Nanobody design against an Oscillospiraceae helix-turn-helix protein

The target was a helix-turn-helix protein from Oscillospiraceae, or possibly one domain of it.

Target sequence: MVKILLKKVRWEKNWTVTKVSVMSGVSHSMISDIENEKAVPTINVLCAIARGLQVPVTDLFIDTNGIQGSTKTNVDQI

The site centred on a loop of target residues Gly25, Val26 and Ser27, flanked by helices carrying Thr18, Ser21 and Val22 on one side and His28, Ser29, Met30 and Asp33 on the other. Ala39 and Val45 lay nearby.

The binder was a 114-residue nanobody, numbered sequentially along its chain.

Starting design: QVQLQESGGGLVQAGGSLRLSCAASGSSISNKDAGWYRQAPGKQREFVAISWDGKTAYAGSVKGRFTISRDNAKNTVYLQMNSLEPEDTAVYYCNVREGDKSYWGQGTQVTVSA

Modelled complex:
């Protein structure tokens, strides 16, 4: 599962939604919807927001399931 | 697709007023962010004002002197500029945003003489 960290990063920088919108070119409604989990951003949208925030796009998400391996099936056969 | 046409620029004396208009076509702007940016010669384009969802925000340098408004029936956004100063001299651009899409007008020149 991928979690979006936009609200966390914005608050750490002490930025308003308006400042993110102005700096990123992304509409207020889309930023609000992403932060409130009403919309899932495309990669293009997340990259635009990252450029506006002046952070790497990888700061704006985390994959909580991407590290767990499986030992029962495909991995053991290789 | 949104197409934008600015008008209302011109030459005005310091302390004067001017009203800019931005007529939009192609789709309604009523549910989109709409705003104004400006660029003086040799400078980067800077934020002036933005309107969204019945709310507004302004750059600190224009707050209290400039007012953004809309007329949804005319699909038009306005910038009322009062107490103009020579430092307000720039090309003013209308901007509309929908998601990550950004639409720009061609700009209108505002020149404020001392």
């Amino acid at each position: 599962m991928v979690k979006i960290l936009l609200k966390k990063v914005r608050w750490e920088k002490n930025w308003t939604v308006t400042k993110v919108s102005v700096m990123s070119g992304v509409s207020h409604s889309m930023i609000s919807d992403i932060e409130n989990e009403k919309a899932v951003p495309t990669i293009n949208v997340l990259c635009a927001i990252a450029r506006g925030l002046q952070v790497p796009v990888t700061d704006l998400f985390i994959d909580t399931n991407g590290i767990q391996g499986s030992t029962k099936t495909n991995v053991d056969q290789i | 697709q949104v197409q934008l046409q600015e008008s209302g620029g011109g030459l005005v004396q310091a302390g004067g007023s001017l009203r800019l208009s931005c007529a939009a076509s192609g789709s309604s702007i009523s549910n989109k962010d709409a705003g104004w940016y400006r660029q003086a010669p040799g400078k980067q384009r800077e934020f002036v004002a933005i309107s969204w969802d019945g709310k507004t925000a302004y750059a600190g340098s224009v707050k209290g002197r400039f007012t953004i408004s809309r007329d949804n029936a005319k699909n038009t956004v306005y910038l009322q500029m009062n107490s103009l100063e020579p430092e307000d001299t720039a090309v003013y651009y209308c901007n509309v945003r929908e998601g990550d899409k950004s639409y720009w007008g061609q700009g209108t020149q505002v020149t404020v003489s001392a």

At the start, the binder's Asp33 in CDR1 and Ile50 and Trp52 in CDR2 surrounded target His28, while framework Phe47 rested against target Val22. CDR3 reached the target loop through Arg97 and Gly99, and target Val45 through Asp100. Each trial modified the working design, the best one so far. All structures and binding changes here were predicted by computation, and none was observed experimentally.

Trial 1 changed glycine 99 to arginine in CDR3. Next to the starting design, this variant was predicted to bind better. Glycine had hydrogen-bonded to target Ser27 through its backbone alone. Arginine kept that bonding, lay against target Met30, hydrogen-bonded to Ser29 and formed a salt bridge with the target's Asp33. Its long stem and charged tip probably suited a surface with a nonpolar residue beside polar and acidic ones. Arg99 entered the working design.

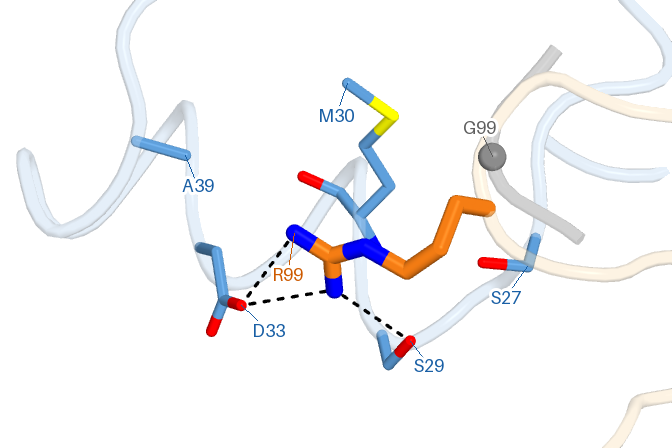
Glycine 99 to arginine near target Ser27, Ser29, Met30 and Asp33, with the old side chain gray, the new one orange and target residues blue. Dashes in these pictures mark polar contacts in a single prediction; the text follows the consensus of the predictions, so the two can differ.

Trial 2 combined alanine 57 to leucine in CDR2 with aspartate 100 to tryptophan in CDR3. The pair appeared to impair predicted binding severely. Ala57 had only grazed target Thr18, and Asp100 had rested on target Val45. The variant could not be placed reliably on the target. Either larger side chain might have crowded the interface, and neither was kept.

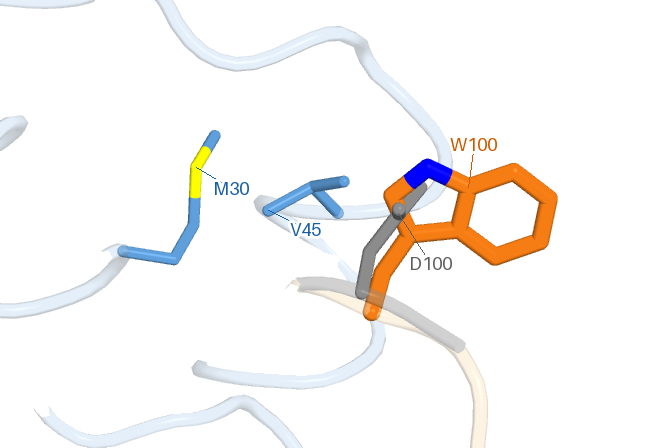
Aspartate 100 to tryptophan near target Met30 and Val45.

Trial 3 made aspartate 33 to methionine in CDR1 and isoleucine 50 to leucine in CDR2. With these present, modelled binding appeared greatly diminished, and no dependable complex emerged. The binder's Asp33 had hydrogen-bonded to the side chain and backbone of target His28, while Ile50 touched His28 and Val22. Methionine could not reproduce that polar bonding, a plausible cause, though leucine may have contributed.

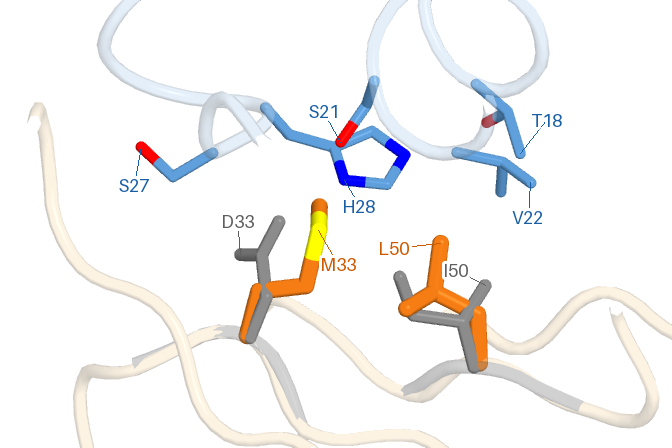
Aspartate 33 to methionine and isoleucine 50 to leucine near target Val22, Ser27 and His28.

Trial 4 paired tryptophan 52 to glycine with aspartate 100 to asparagine. Once they were introduced, the predicted interaction weakened sharply and the binder's position became uncertain. Glycine removed the broad ring that had lain against target His28, and asparagine removed a charge beside target Val45. Their separate costs remained unknown.

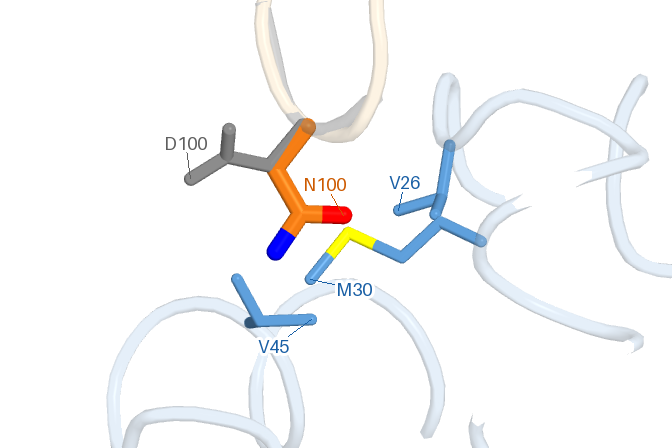
Aspartate 100 to asparagine near target Val26, Met30 and Val45.

Trial 5 introduced arginine 97 to threonine and serine 102 to glutamine, both in CDR3. The computed outcome for engagement of the target was an improvement. Arg97 had hydrogen-bonded to the backbone of target Ser21 and Val22 and lain along Gly25 and Ser27. Threonine gave up those bonds and nestled against Val26 and Ser27, while glutamine made fuller contact with Gly25 than serine had. A closer fit to the loop may have outweighed the lost bonds. Both were carried forward, with the credit undivided.

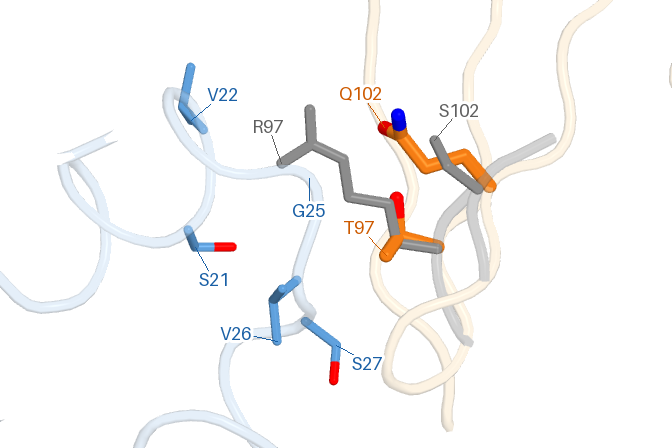
Arginine 97 to threonine and serine 102 to glutamine near target Ser21, Val22, Gly25, Val26 and Ser27.

In trial 6, arginine 99 to leucine seemed to hurt predicted binding. Leucine retained the backbone-to-backbone bond with target Ser27 and the contact with Met30, but lost the other bonding to Ser27, the hydrogen bond to Ser29 and the salt bridge to target Asp33. Covering Met30 was apparently only part of what arginine offered, and Arg99 stayed.

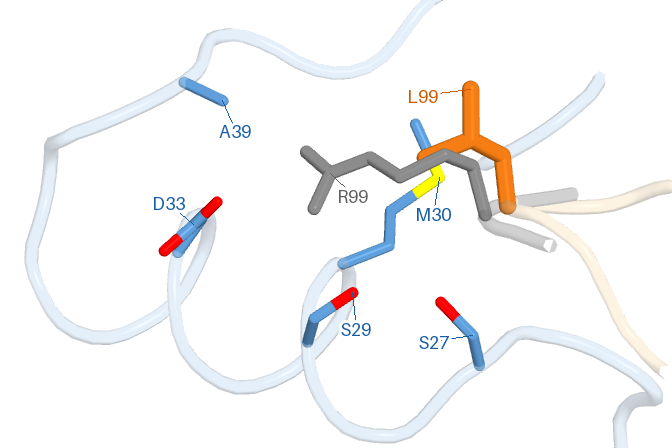
Arginine 99 to leucine near target Ser27, Ser29, Met30 and Asp33.

Trial 7 made isoleucine 50 to glycine and aspartate 100 to glycine. Next to the working design, this variant was expected to bind far worse, and it lacked a credible placement. The side chains touching target His28 and Val45 were both gone. Lost contact or a looser backbone at either position could have been responsible.

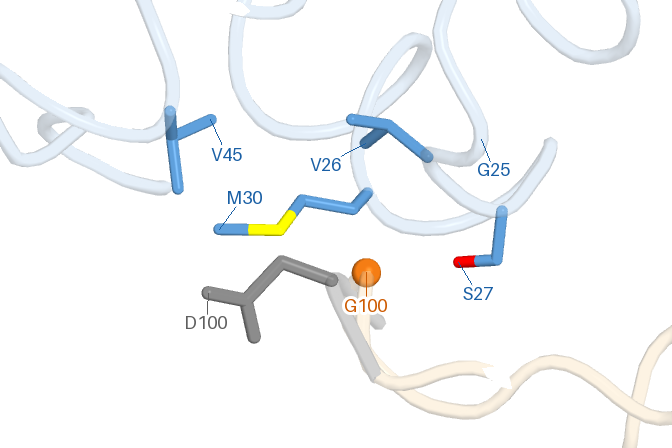
Aspartate 100 to glycine near target Ser27, Met30 and Val45.

In trial 8, threonine 97 to serine appeared to impair modelled binding greatly. Threonine had fitted against target Val26 and Ser27, whereas serine only brushed Gly25 and Ser27. The binder's Arg99 also lost its hydrogen bond to target Ser29 and its salt bridge to target Asp33. Threonine's extra methyl group therefore seemed to help seat the surrounding stretch of CDR3.

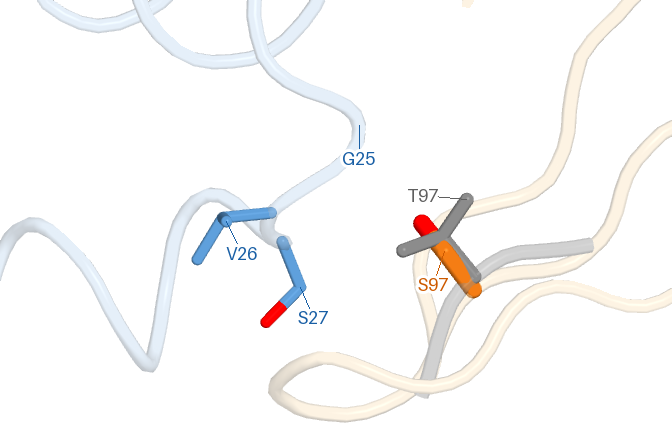
Threonine 97 to serine near target Gly25, Val26 and Ser27.

Trial 9 combined isoleucine 50 to leucine with aspartate 100 to asparagine. In their presence, predicted binding appeared much diminished. The new residues still touched target His28 and Val45, respectively, and binder Trp52 gained a hydrogen bond to His28. However, the binder's Asp33 lost its bond to the His28 side chain, and Arg99 lost bonds to target Ser27 and Ser29. Even conservative mutations could apparently disturb bonding elsewhere, though the cause was not isolated.

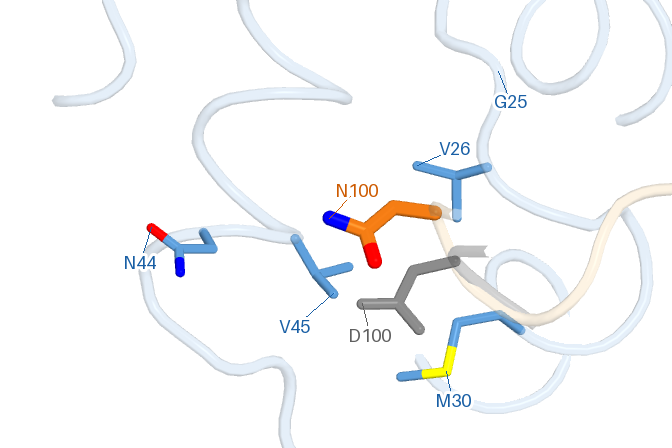
Aspartate 100 to asparagine near target Met30, Asn44 and Val45.

In trial 10, once threonine 97 to glutamate was introduced, the computed interaction weakened drastically, leaving no trustworthy complex. Threonine's contact with target Val26 and Ser27 had needed no charge. A carboxylate was probably unwelcome beside this loop, which offered backbone carbonyls and no positive partner.

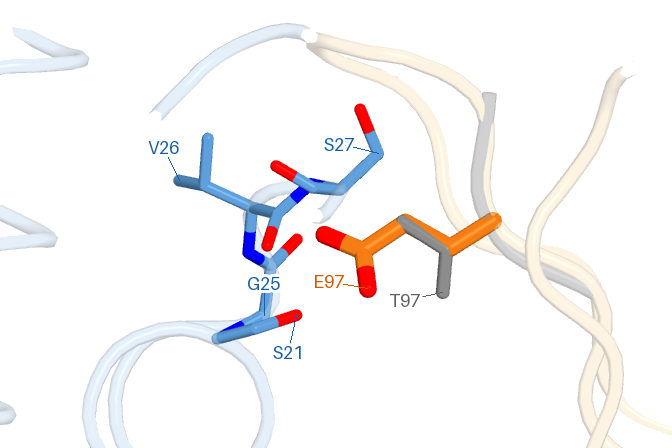
Threonine 97 to glutamate near target Ser21, Gly25, Val26 and Ser27.

Trial 11 changed the binder's aspartate 33 to serine alone. The predicted outcome was a large loss, with the binding arrangement unresolved. Aspartate had touched target Ser27 and hydrogen-bonded to His28. Serine, though polar, was shorter and uncharged, which suggested that the carboxylate's reach and bonding mattered.

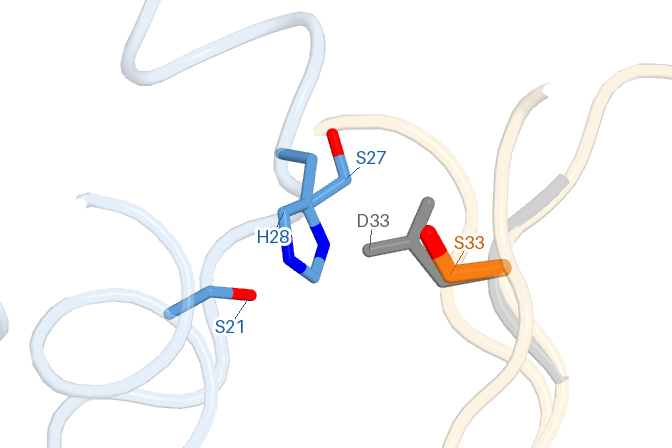
Aspartate 33 to serine in the binder, near target Ser21, Ser27 and His28.

Trial 12 paired glutamate 98 to aspartate with aspartate 100 to serine in CDR3, which seemed to help predicted binding. Neither residue at position 98 made lasting contact with the target. Serine traded aspartate's contact with target Val45 for glancing ones with Gly25, Met30 and Val45. These contacts did not explain the gain, although removing a charge near nonpolar residues might have helped. Both mutations joined the working design.

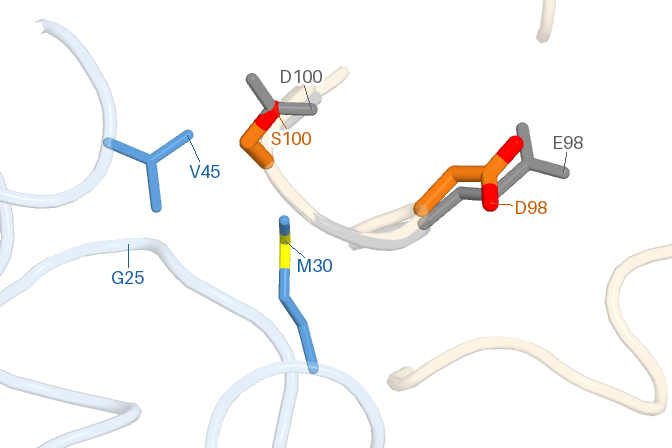
Glutamate 98 to aspartate and aspartate 100 to serine, with target Gly25, Met30 and Val45.

Trial 13 made arginine 99 to glycine and serine 100 to aspartate, restoring the starting residues. Next to the working design, the variant was predicted to bind worse. Glycine kept the backbone bonds to target Ser27 but gave up Ser29, Met30 and Asp33, while aspartate again rested on Val45. This agreed with the earlier evidence for Arg99, without separating the mutations.

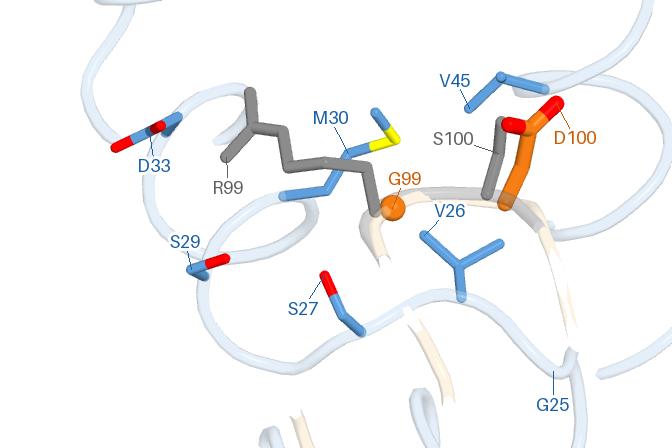
Arginine 99 to glycine and serine 100 to aspartate near target Ser27, Ser29, Met30, Asp33 and Val45.

In trial 14, threonine 97 to leucine appeared to have essentially no effect on predicted binding. Leucine contacted target Gly25 and Ser27 in place of Val26 and Ser27. Binder Gln102 lost its contact with Gly25, while Arg99 gained a hydrogen bond to the backbone of target Ser29. The changes may have balanced, and they suggested that nonpolar bulk mattered more here than a hydroxyl. Thr97 was retained.

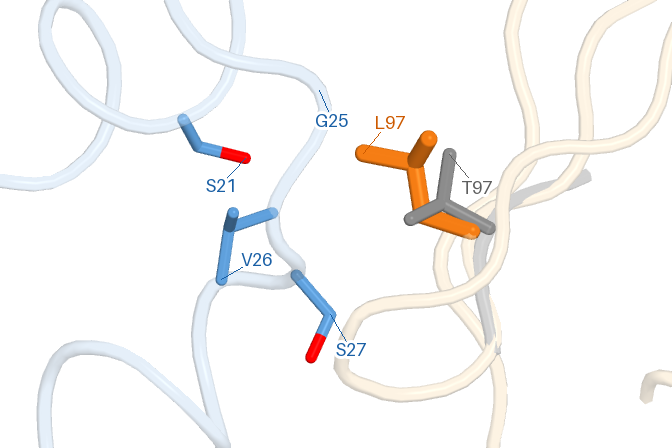
Threonine 97 to leucine near target Ser21, Gly25, Val26 and Ser27.

Trial 15 tested serine 100 to glycine. In its presence, modelled binding appeared greatly diminished, and the binder could not be positioned with confidence. Serine's faint contacts with target Gly25, Met30 and Val45 hardly accounted for so large a drop. Glycine may instead have made CDR3 too flexible next to Arg99.

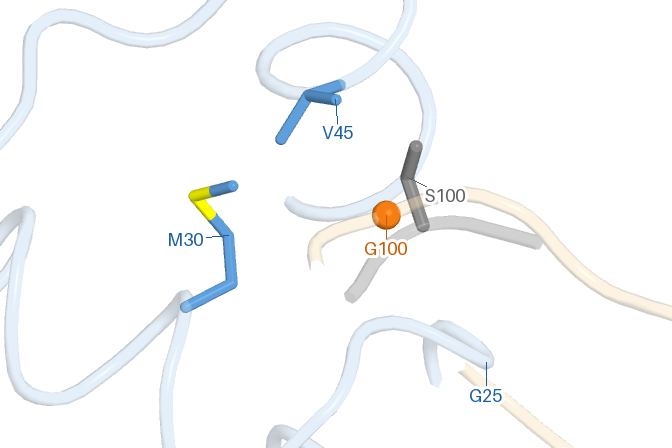
Serine 100 to glycine near target Gly25, Met30 and Val45.

Trial 16 made arginine 99 to isoleucine and glutamine 102 to threonine. Once they were introduced, the predicted interaction weakened markedly, with no reliable placement. Isoleucine could not replace arginine's bonds to target Ser29 and Asp33, and threonine had less reach toward Gly25. The drop exceeded that with leucine at 99, perhaps because of isoleucine's branching near the backbone or the second mutation.

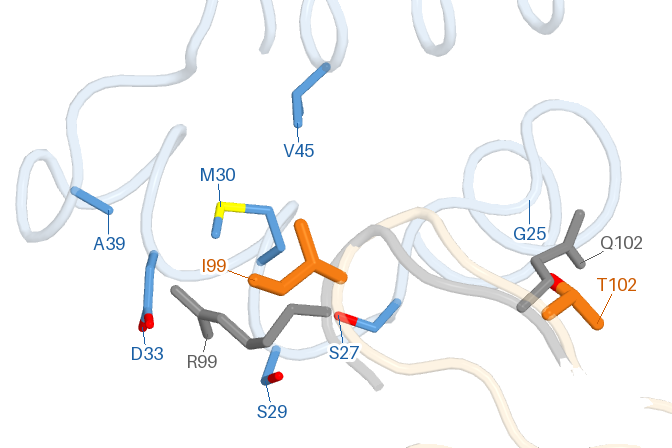
Arginine 99 to isoleucine and glutamine 102 to threonine near target Gly25, Ser29, Met30 and Asp33.

Trial 17 combined isoleucine 50 to phenylalanine with alanine 57 to leucine. The computed outcome was a heavy loss, and the complex was poorly defined. Ile50 had sat against target His28, and Ala57 just within reach of Thr18. Enlarging both may have overfilled the space between CDR2 and the target, though neither was tested alone.

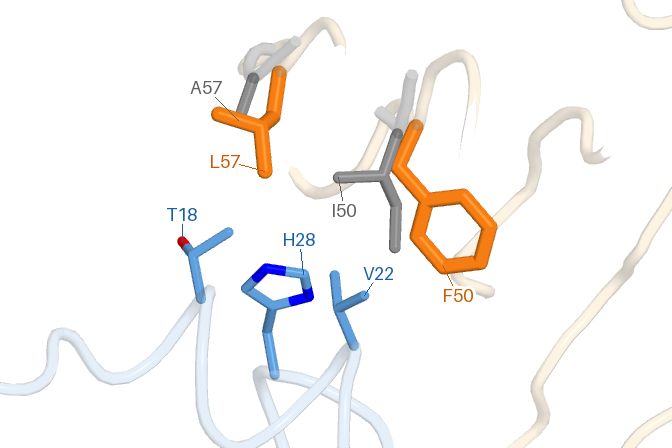
Isoleucine 50 to phenylalanine and alanine 57 to leucine near target Thr18, Val22 and His28.

Trial 18 returned to threonine 97 to serine, now alongside Asp98 and Ser100. It seemed to hurt predicted binding badly. Serine kept contact with target Ser27 and hydrogen-bonded to the backbone of Gly25, but lost Val26. The new bond apparently could not make up for the missing methyl group, so Thr97 remained.

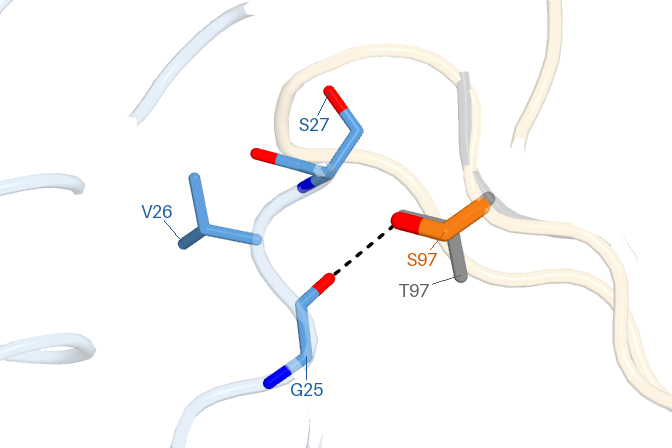
Threonine 97 to serine near target Gly25, Val26 and Ser27.

The best design overall was the one reached in trial 12. It carried Thr97, Asp98, Arg99, Ser100 and Gln102 as its mutations, all in CDR3. It had a confidently modelled interface and was predicted to bind far better than the start.

Final design: QVQLQESGGGLVQAGGSLRLSCAASGSSISNKDAGWYRQAPGKQREFVAISWDGKTAYAGSVKGRFTISRDNAKNTVYLQMNSLEPEDTAVYYCNVTDRSKQYWGQGTQVTVSA

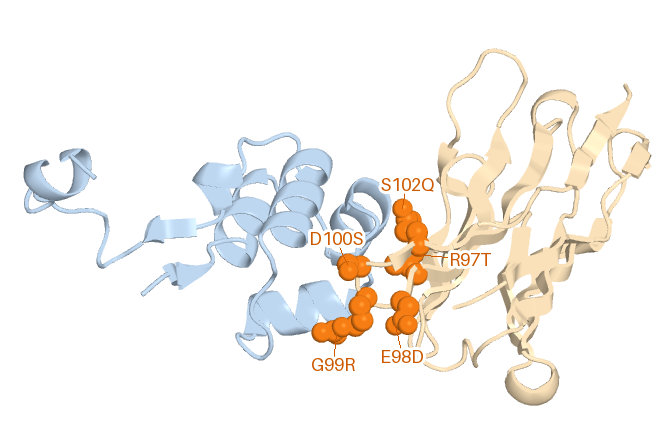
The whole final complex, with the target pale blue, the binder pale orange and side chains that differ from the start as orange spheres.

The predictions favored a binder that enclosed target His28, with its own Asp33 supplying hydrogen bonds and Ile50 and Trp52 providing nonpolar and aromatic cover. Framework Tyr37 and Phe47 lay against target Val22. Every variant altering binder position 33, 50 or 52 fared far worse, although only Asp33 was changed alone.

In CDR3, the predictions favored a long, positive side chain at 99, with its backbone bonded to target Ser27, its stem against Met30 and its tip reaching Ser29 and the target's Asp33. Position 97 did well with an uncharged residue offering nonpolar bulk to the target loop, either threonine or leucine. Glutamine at 102 covered target Gly25, and a small serine at 100 accompanied Asp98, though each was supported only as part of a pair. The clearest choices to avoid were serine at 33, serine or glutamate at 97, giving up arginine at 99, and glycine at 100. Added bulk at 50, 57 or 100 was also disfavored, but only on the evidence of combined mutations.